Side-chain replacements in a nanobody designed against ribosomal protein bS6

The target was small ribosomal subunit protein bS6 from an Anaerolineae bacterium.

Target sequence: MNEYELVFIIQPNADEARQAAVKERVAAYIAANGGEVTNMRDWGMRRLAYPIRKMSSGFYVITRFRLAPNAVAGLQRELRLNEDVLRGLIVRSDEVAAPAQ

Starting nanobody, numbered sequentially rather than by an antibody scheme: EVQLVESGGGQVETGGSLRLSCQASGSTFRIIVEAWFRQRPGKEREFVATIGYSEGTTTYGSSVKGRFTISRDNAKSTVYLQMNSLKPEDTAVYYCYAVDSGRSSWGQGTQVTVSS

Structure prediction before any mutation:
């Protein structure tokens, strides 16, 4: 098990139910692969540094978790395939400095 | 913060059934996912089943699929694990797990022993 941080951005037009569904899929994937979410926090609606899919804002969620390294690629795939996710970035948090804000 | 308490563990013969309960208390409206894990003797903790809070989507570990069923009673803030066709290999401490919008929580575990 390694420790990771995921920042993912939910498209701004997703209502609360769709936001909850995205968070649920992330947490369920991690659990189903023997991992553990240690923290999942909403940063909320933020302006993007540049537009993504013609959208200028998004709903940011930060997740810290433990997961086997061989399952991380599948999590990335889950995020990429979710139409409500504008972007997801996973970094190994036990080897890297905290991301810049 | 969410506290989780498991119950329903015990001793049962091979082929028998048990139903585990996990009662959540505290800020249960923040729960995103609930799950069961187990730790068999000398093994690492392993995934058993998940249930999503908003959509109710369930996922099972391959060794229990078809035999175990996870369900939730929102009125009681309780998640269940119905374990059918139990085998000696299912002997473990079963842990309830929840992710909320802040952190995750674990119960203290309940022992299940399946005798041959």
């Amino acid at each position: 098990m390694n420790e990771y941080e995921l920042v993912f951005i939910i498209q701004p037009n997703a209502d609360e139910a769709r936001q909850a569904a995205v968070k649920e899929r992330v947490a369920a994937y991690i659990a189903a692969n023997g991992g553990e979410v240690t923290n999942m926090r909403d940063w909320g609606m933020r302006r993007l540094a540049y537009p993504i899919r013609k959208m200028s804002s998004g709903f940011y969620v930060i997740t810290r978790f433990r997961l086997a390294p061989n399952a991380v690629a599948g999590l990335q795939r889950e995020l990429r395939l979710n139409e409500d996710v504008l972007r997801g970035l996973i970094v190994r948090s036990d080897e890297v400095a905290a991301p810049a804000q | 913060e969410v506290q989780l308490v498991e119950s329903g563990g015990g001793q049962v013969e091979t082929g028998g059934s048990l139903r585990l309960s996990c009662q959540a208390s505290g800020s249960t409206f923040r729960i995103i996912v609930e799950a069961w894990f187990r730790q068999r003797p000398g093994k690492e903790r392993e995934f058993v089943a998940t249930i999503g809070y908003s959509e109710g989507t369930t996922t099972y570990g391959s060794s229990v699929k078809g035999r175990f069923t996870i369900s939730r009673d929102n009125a009681k803030s309780t998640v269940y694990l119905q374990m059918n066709s139990l085998k000696p290999e299912d002997t473990a401490v079963y842990y309830c797990y929840a992710v909320d919008s802040g952190r995750s929580s674990w119960g203290q575990g309940t022992q299940v022993t399946v005798s041959s």

All structures and outcomes described here were predicted by a model, and none was measured in an experiment.

Trial 1 made three replacements in the starting nanobody, the initial reference: S54→G and E55→D in CDR2, and V99→L in CDR3. The predicted effect was strongly negative. Binder S54 and E55 had made backbone hydrogen bonds to target E24, while V99 had rested against target A27 and V37. The variant could not be placed reliably, so the cause remained unclear.

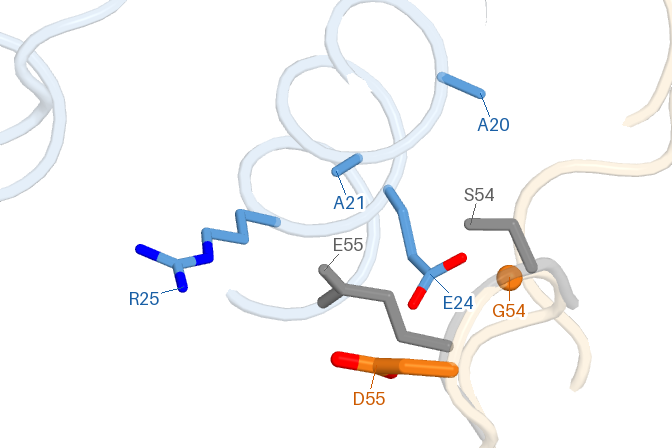
E55→D and S54→G overlaid on the earlier pose near target A21, E24 and R25, with old side chains gray, new ones orange and target residues blue. Throughout, dashed lines are the polar contacts of just the one model drawn; the text follows the consensus of the predictions, so the two can differ.

Trial 2 combined Y53→W in CDR2 with R103→M and S104→D in CDR3, and the prediction was strongly negative. Binder Y53 had bonded to target E24 through its backbone, S104 had bonded to the backbone of target V37, and R103 had been peripheral. No dependable pose emerged. Aspartate cannot donate a hydrogen bond as serine does, which may have contributed.

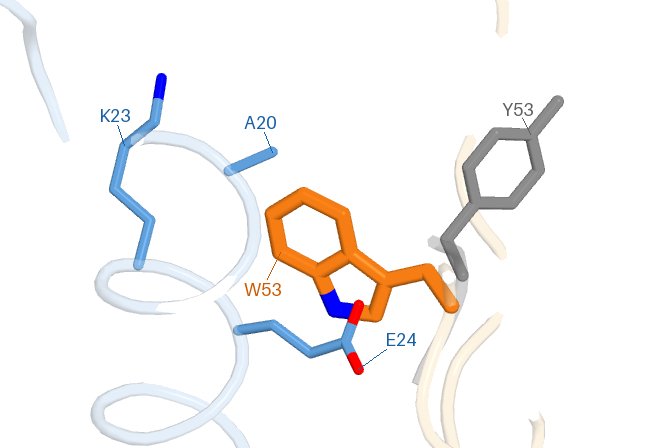
Y53→W overlaid on the earlier pose near target A20, K23 and E24.

Trial 3 tested V33→I in CDR1. Its predicted effect was positive, and it became the reference. Both side chains lay against E24, A27 and A28 on the target helix. Isoleucine keeps valine's branching and adds a carbon, so it probably filled the same space more snugly.

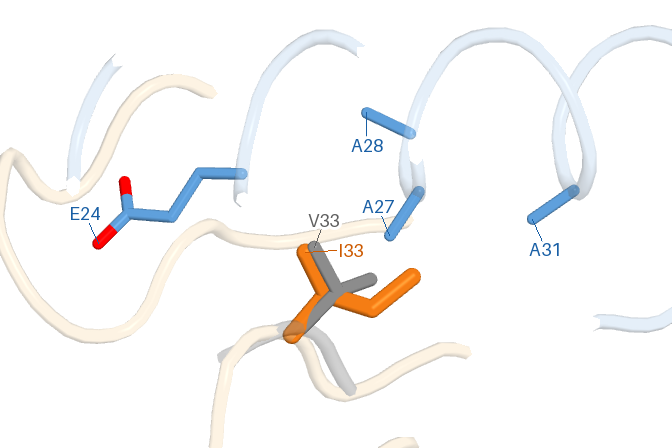
V33→I beside target E24, A27, A28 and A31.

Trial 4 paired R30→S with I32→Y in CDR1. The predicted effect was neutral, and neither was kept. Binder position 30 had no lasting contact either way. The tyrosine retained isoleucine's packing against target K23, E24 and M40 and added a hydrogen bond to K23. Nearby, target E24 gained a hydrogen bond from binder S54 but lost one from the E55 backbone, so the changes may have offset each other.

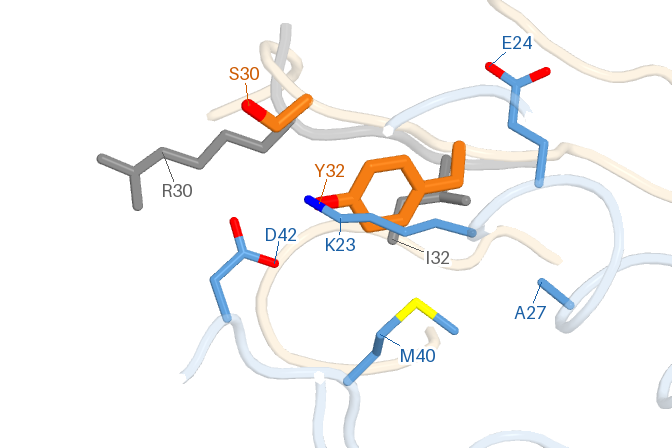
I32→Y and R30→S with target K23, E24 and M40.

Trial 5 introduced S54→Y in CDR2 with V99→F and G102→Y in CDR3, for a strongly negative predicted effect. Binder Y54 kept the backbone bond to target E24, and F99 reached target M40 as well as V37. However, position 102 lost its backbone bond to target N39, binder I32 left M40, and binder Y97 lost its hold on target E36 and V37. The added bulk may have pushed CDR3 off the target strand.

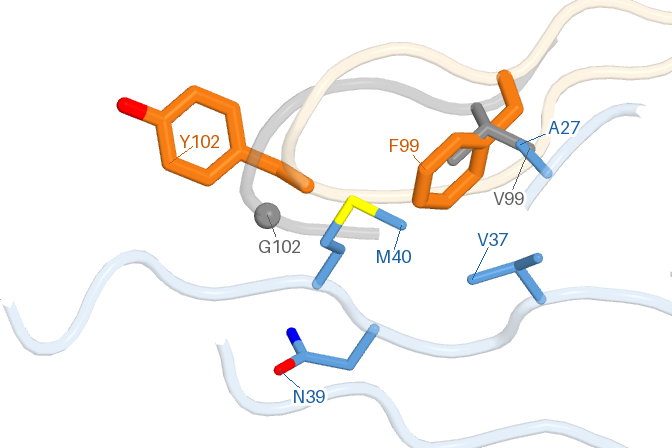
V99→F and G102→Y near target A27, V37, N39 and M40.

Trial 6 changed CDR2 with T50→W, Y53→D and E55→K. The prediction came out strongly negative. Binder T50 and Y53 had only grazed target A28 and E24, respectively, and the E55 backbone had bonded to E24. Crowding by tryptophan or repulsion between aspartate and E24 was plausible, but there was no reliable pose to check.

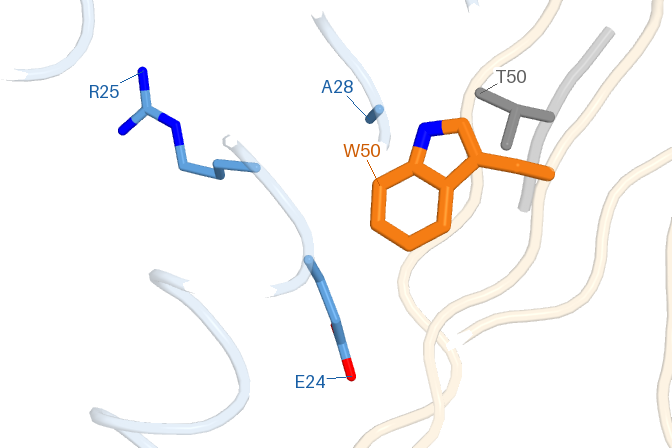
T50→W near target E24, R25 and A28.

Trial 7 combined I33→V in CDR1 with Y97→N and V99→I in CDR3. Together they were strongly negative in the prediction. Binder I99 still touched target V37, but V33 lacked the contact with target A28. N97 lost both the tyrosine's packing on target E36 and its hydrogen bond to the V37 backbone, probably because asparagine was too short.

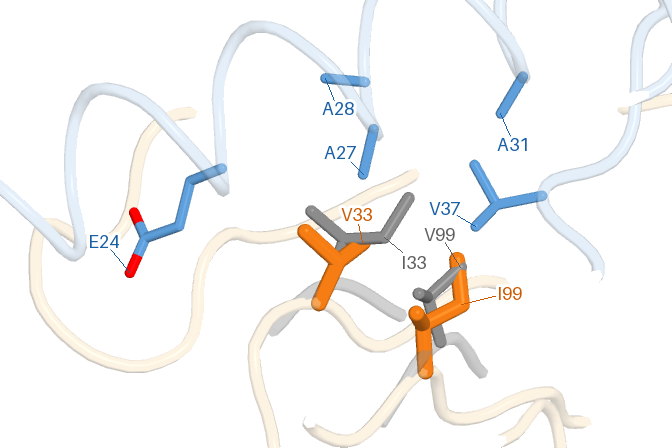
I33→V and V99→I near target A27, A28 and V37.

Trial 8 made Y97→V and R103→S in CDR3, and the predicted effect was again strongly negative. Binder position 103 only brushed the target before and after, whereas V97 gave up the contacts with target E36 and V37. Losing the tyrosine was the likelier cause, although it was never tested alone.

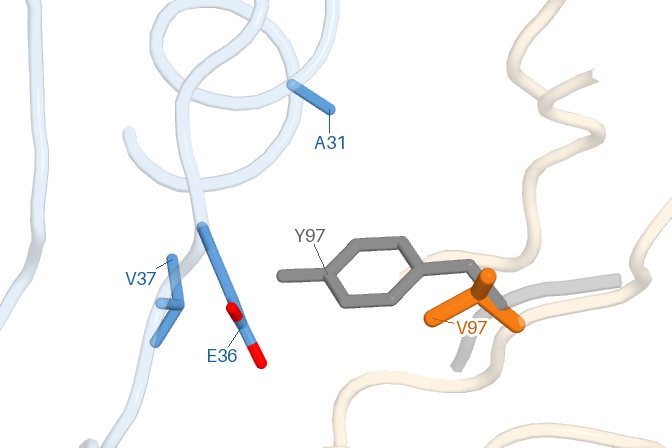
Y97→V near target A31, E36 and V37.

Trial 9 joined I32→Y in CDR1 to S54→I in CDR2. The predicted effect was positive, and both entered the reference alongside I33. Binder Y32 added target A20 to the existing contacts with K23, E24 and M40. Binder I54 kept the backbone bond to target E24 and gained packing against A20, A21 and E24. Small alanines leave a helix face open to a nonpolar side chain. Since Y32 had appeared in a neutral pair, I54 may have mattered more, though it was not isolated.

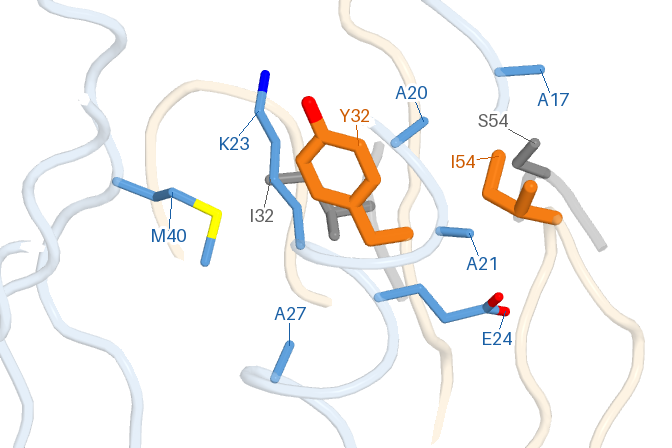
I32→Y and S54→I with target A20, A21, K23, E24 and M40.

Trial 10 tried Y32→L in CDR1 with E55→Y and G56→L in CDR2. The set had a strongly negative predicted effect. Binder L32 held on to target K23 and M40 but lost A20 and E24. Y55 stayed against target A21 without the backbone bond to E24, and L56 made no persistent contact. Reduced contact around target E24 was a plausible common cause.

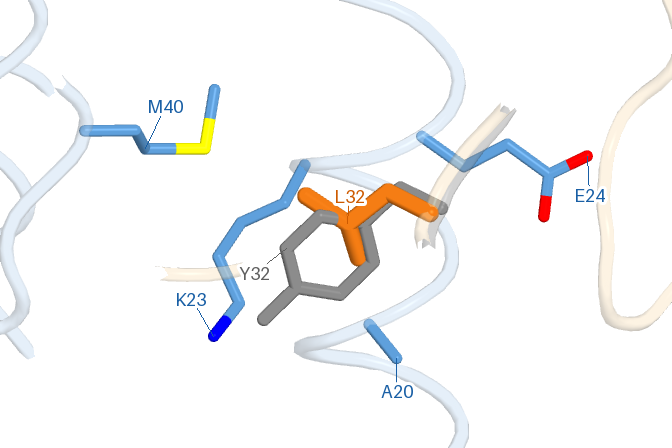
Y32→L beside target A20, K23, E24 and M40.

Trial 11 tested Y53→I in CDR2, with a neutral predicted effect that left the reference unchanged. The hydrogen bond to target E24 survived, although binder I54 lost contact with target A21. That bond came from the binder's backbone, which probably explained why this different side chain was tolerated.

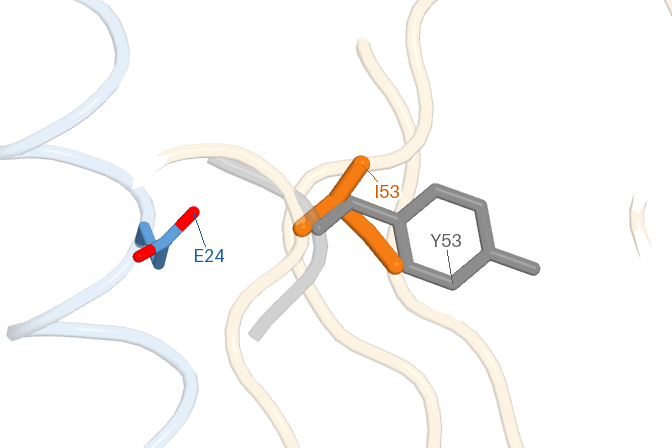
Y53→I beside target E24.

Trial 12 made I33→M in CDR1. The prediction was neutral, and isoleucine stayed. Methionine packed against target A27 alone, where isoleucine had also met E24 and A28. The contacts did not explain why this loss cost so little.

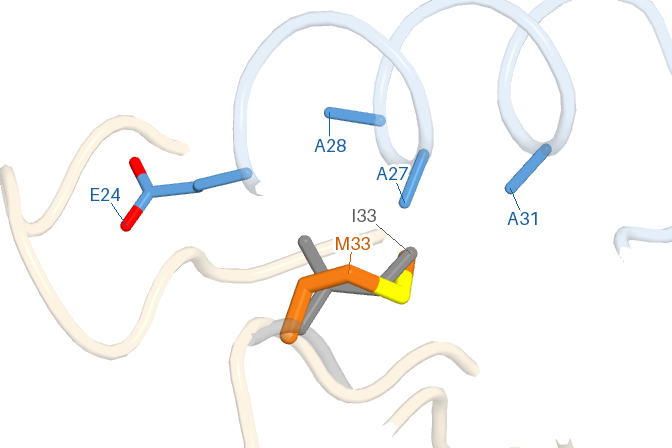
I33→M beside target E24, A27, A28 and A31.

Trial 13 made I33→F at the same position. Here the predicted effect was strongly negative. The packing against target E24, A27 and A28 gave way to a complex with no trustworthy arrangement. Valine, isoleucine and flexible methionine had all been accommodated, so a rigid ring was probably too large for the space.

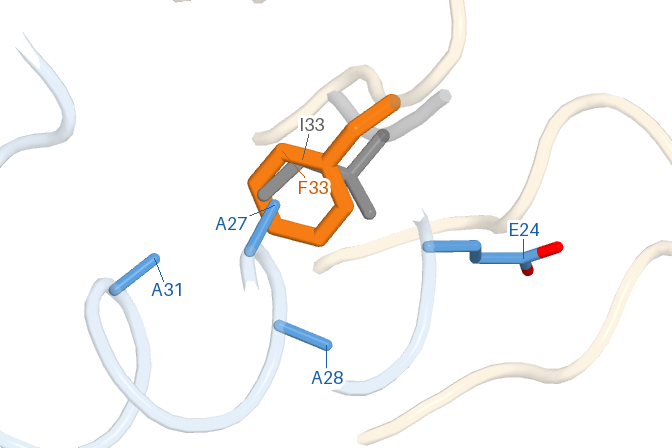
I33→F with target E24, A27, A28 and A31.

Trial 14 altered CDR3 with S101→R, R103→P and S104→A. The net predicted effect was neutral, and the reference stood. Binder R101 formed a salt bridge with target D42, and P103 remained peripheral. A104 exchanged serine's bond to target V37 for packing and a backbone-to-backbone bond with target T38. Binder G102 lost its bond to target N39, and I54 its packing on target E24, perhaps cancelling the gains.

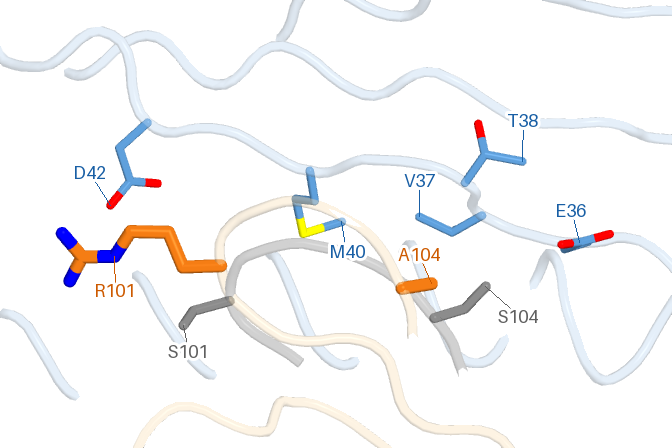
S104→A and S101→R near target V37, T38, M40 and D42.

Trial 15 tested V99→D alone in CDR3, and its predicted effect was strongly negative. Valine had sat against nonpolar target A27 and V37, and the variant could not be positioned with confidence. Burying a carboxylate there would probably strip away its water without supplying a partner for the charge.

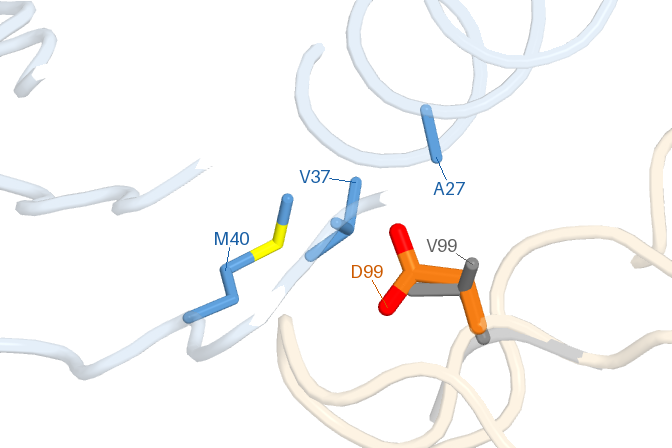
V99→D overlaid on the earlier pose near target A27, V37 and M40.

Trial 16 combined F29→S and E34→V in CDR1 with S101→R in CDR3. The predicted effect was positive, and all three passed into the reference. Where binder S101 had only skimmed target M40, arginine formed a salt bridge with target D42, despite lying near the positive charge of target K23. Binder positions 29 and 34 had no stable target contact before or after. The same bridge had appeared in neutral trial 14, so indirect help from the CDR1 replacements could not be excluded.

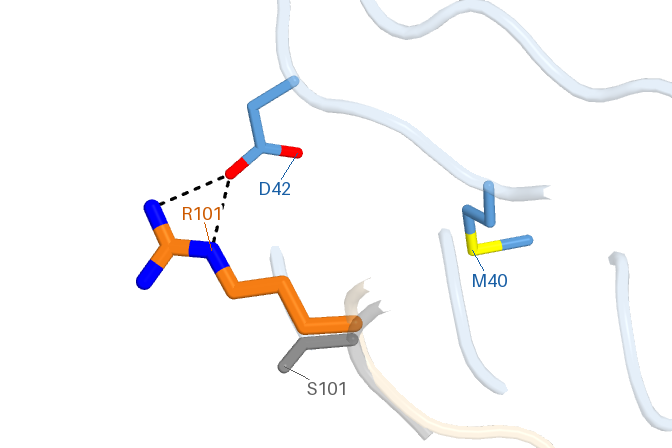
S101→R near target M40 and D42.

Trial 17 made Y32→W in CDR1. The prediction was negative, and tyrosine was retained. Tryptophan still lay against target K23, E24 and M40, but lost the contact with A20 and the hydrogen bond to K23. Tyrosine's hydroxyl can accept a bond from lysine, and its smaller ring may have fitted better.

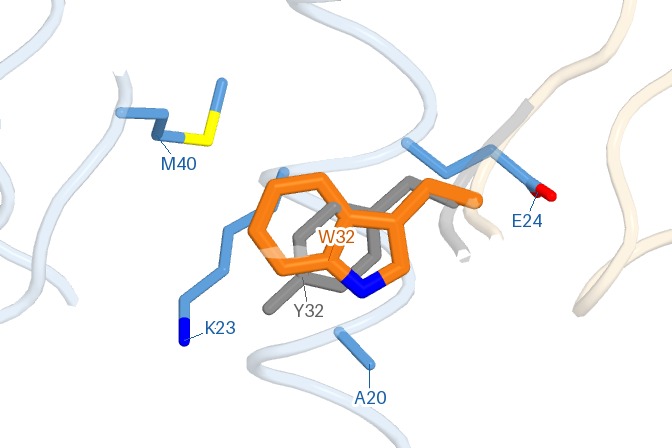
Y32→W beside target A20, K23, E24 and M40.

The best design overall came from trial 16 and carried F29→S, I32→Y, V33→I, E34→V, S54→I and S101→R. Their combined predicted effect relative to the start was strongly positive, and the interface was modelled with confidence.

Final sequence: EVQLVESGGGQVETGGSLRLSCQASGSTSRIYIVAWFRQRPGKEREFVATIGYIEGTTTYGSSVKGRFTISRDNAKSTVYLQMNSLKPEDTAVYYCYAVDRGRSSWGQGTQVTVSS

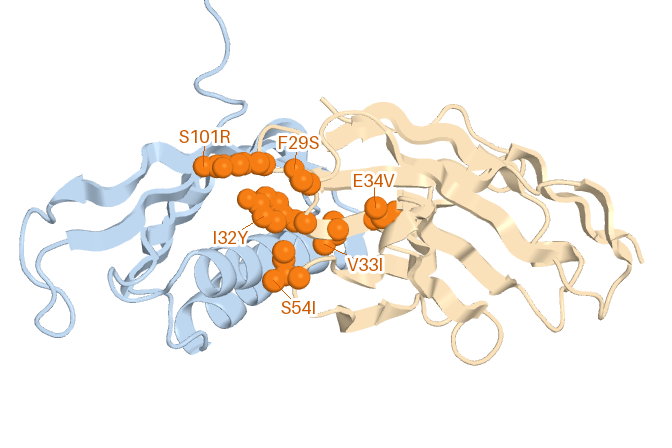
The final complex, with the target pale blue, the binder pale orange and side chains that differ from the start as orange spheres.

The predictions favored a binder that covered both the target helix and the neighboring strand. Against the helix, they favored tyrosine at binder position 32, a medium-sized nonpolar residue such as isoleucine or methionine at 33, and isoleucine at 54, with the CDR2 backbone bonded to target E24. Binder framework residues F37 and F47 packed around target A31, and W106 met target E36, though none of these was varied.

Along the strand, the favored binder kept Y97 for reach and hydrogen bonding, a compact nonpolar V99, and G102 and S104 for bonds to the target backbone, with R101 facing target D42. The clearest things to avoid were phenylalanine at binder position 33, aspartate at 99 and, less severely, tryptophan at 32. Shortening Y97 or enlarging V99 and G102 also looked unfavorable, although those replacements were only tested in combinations.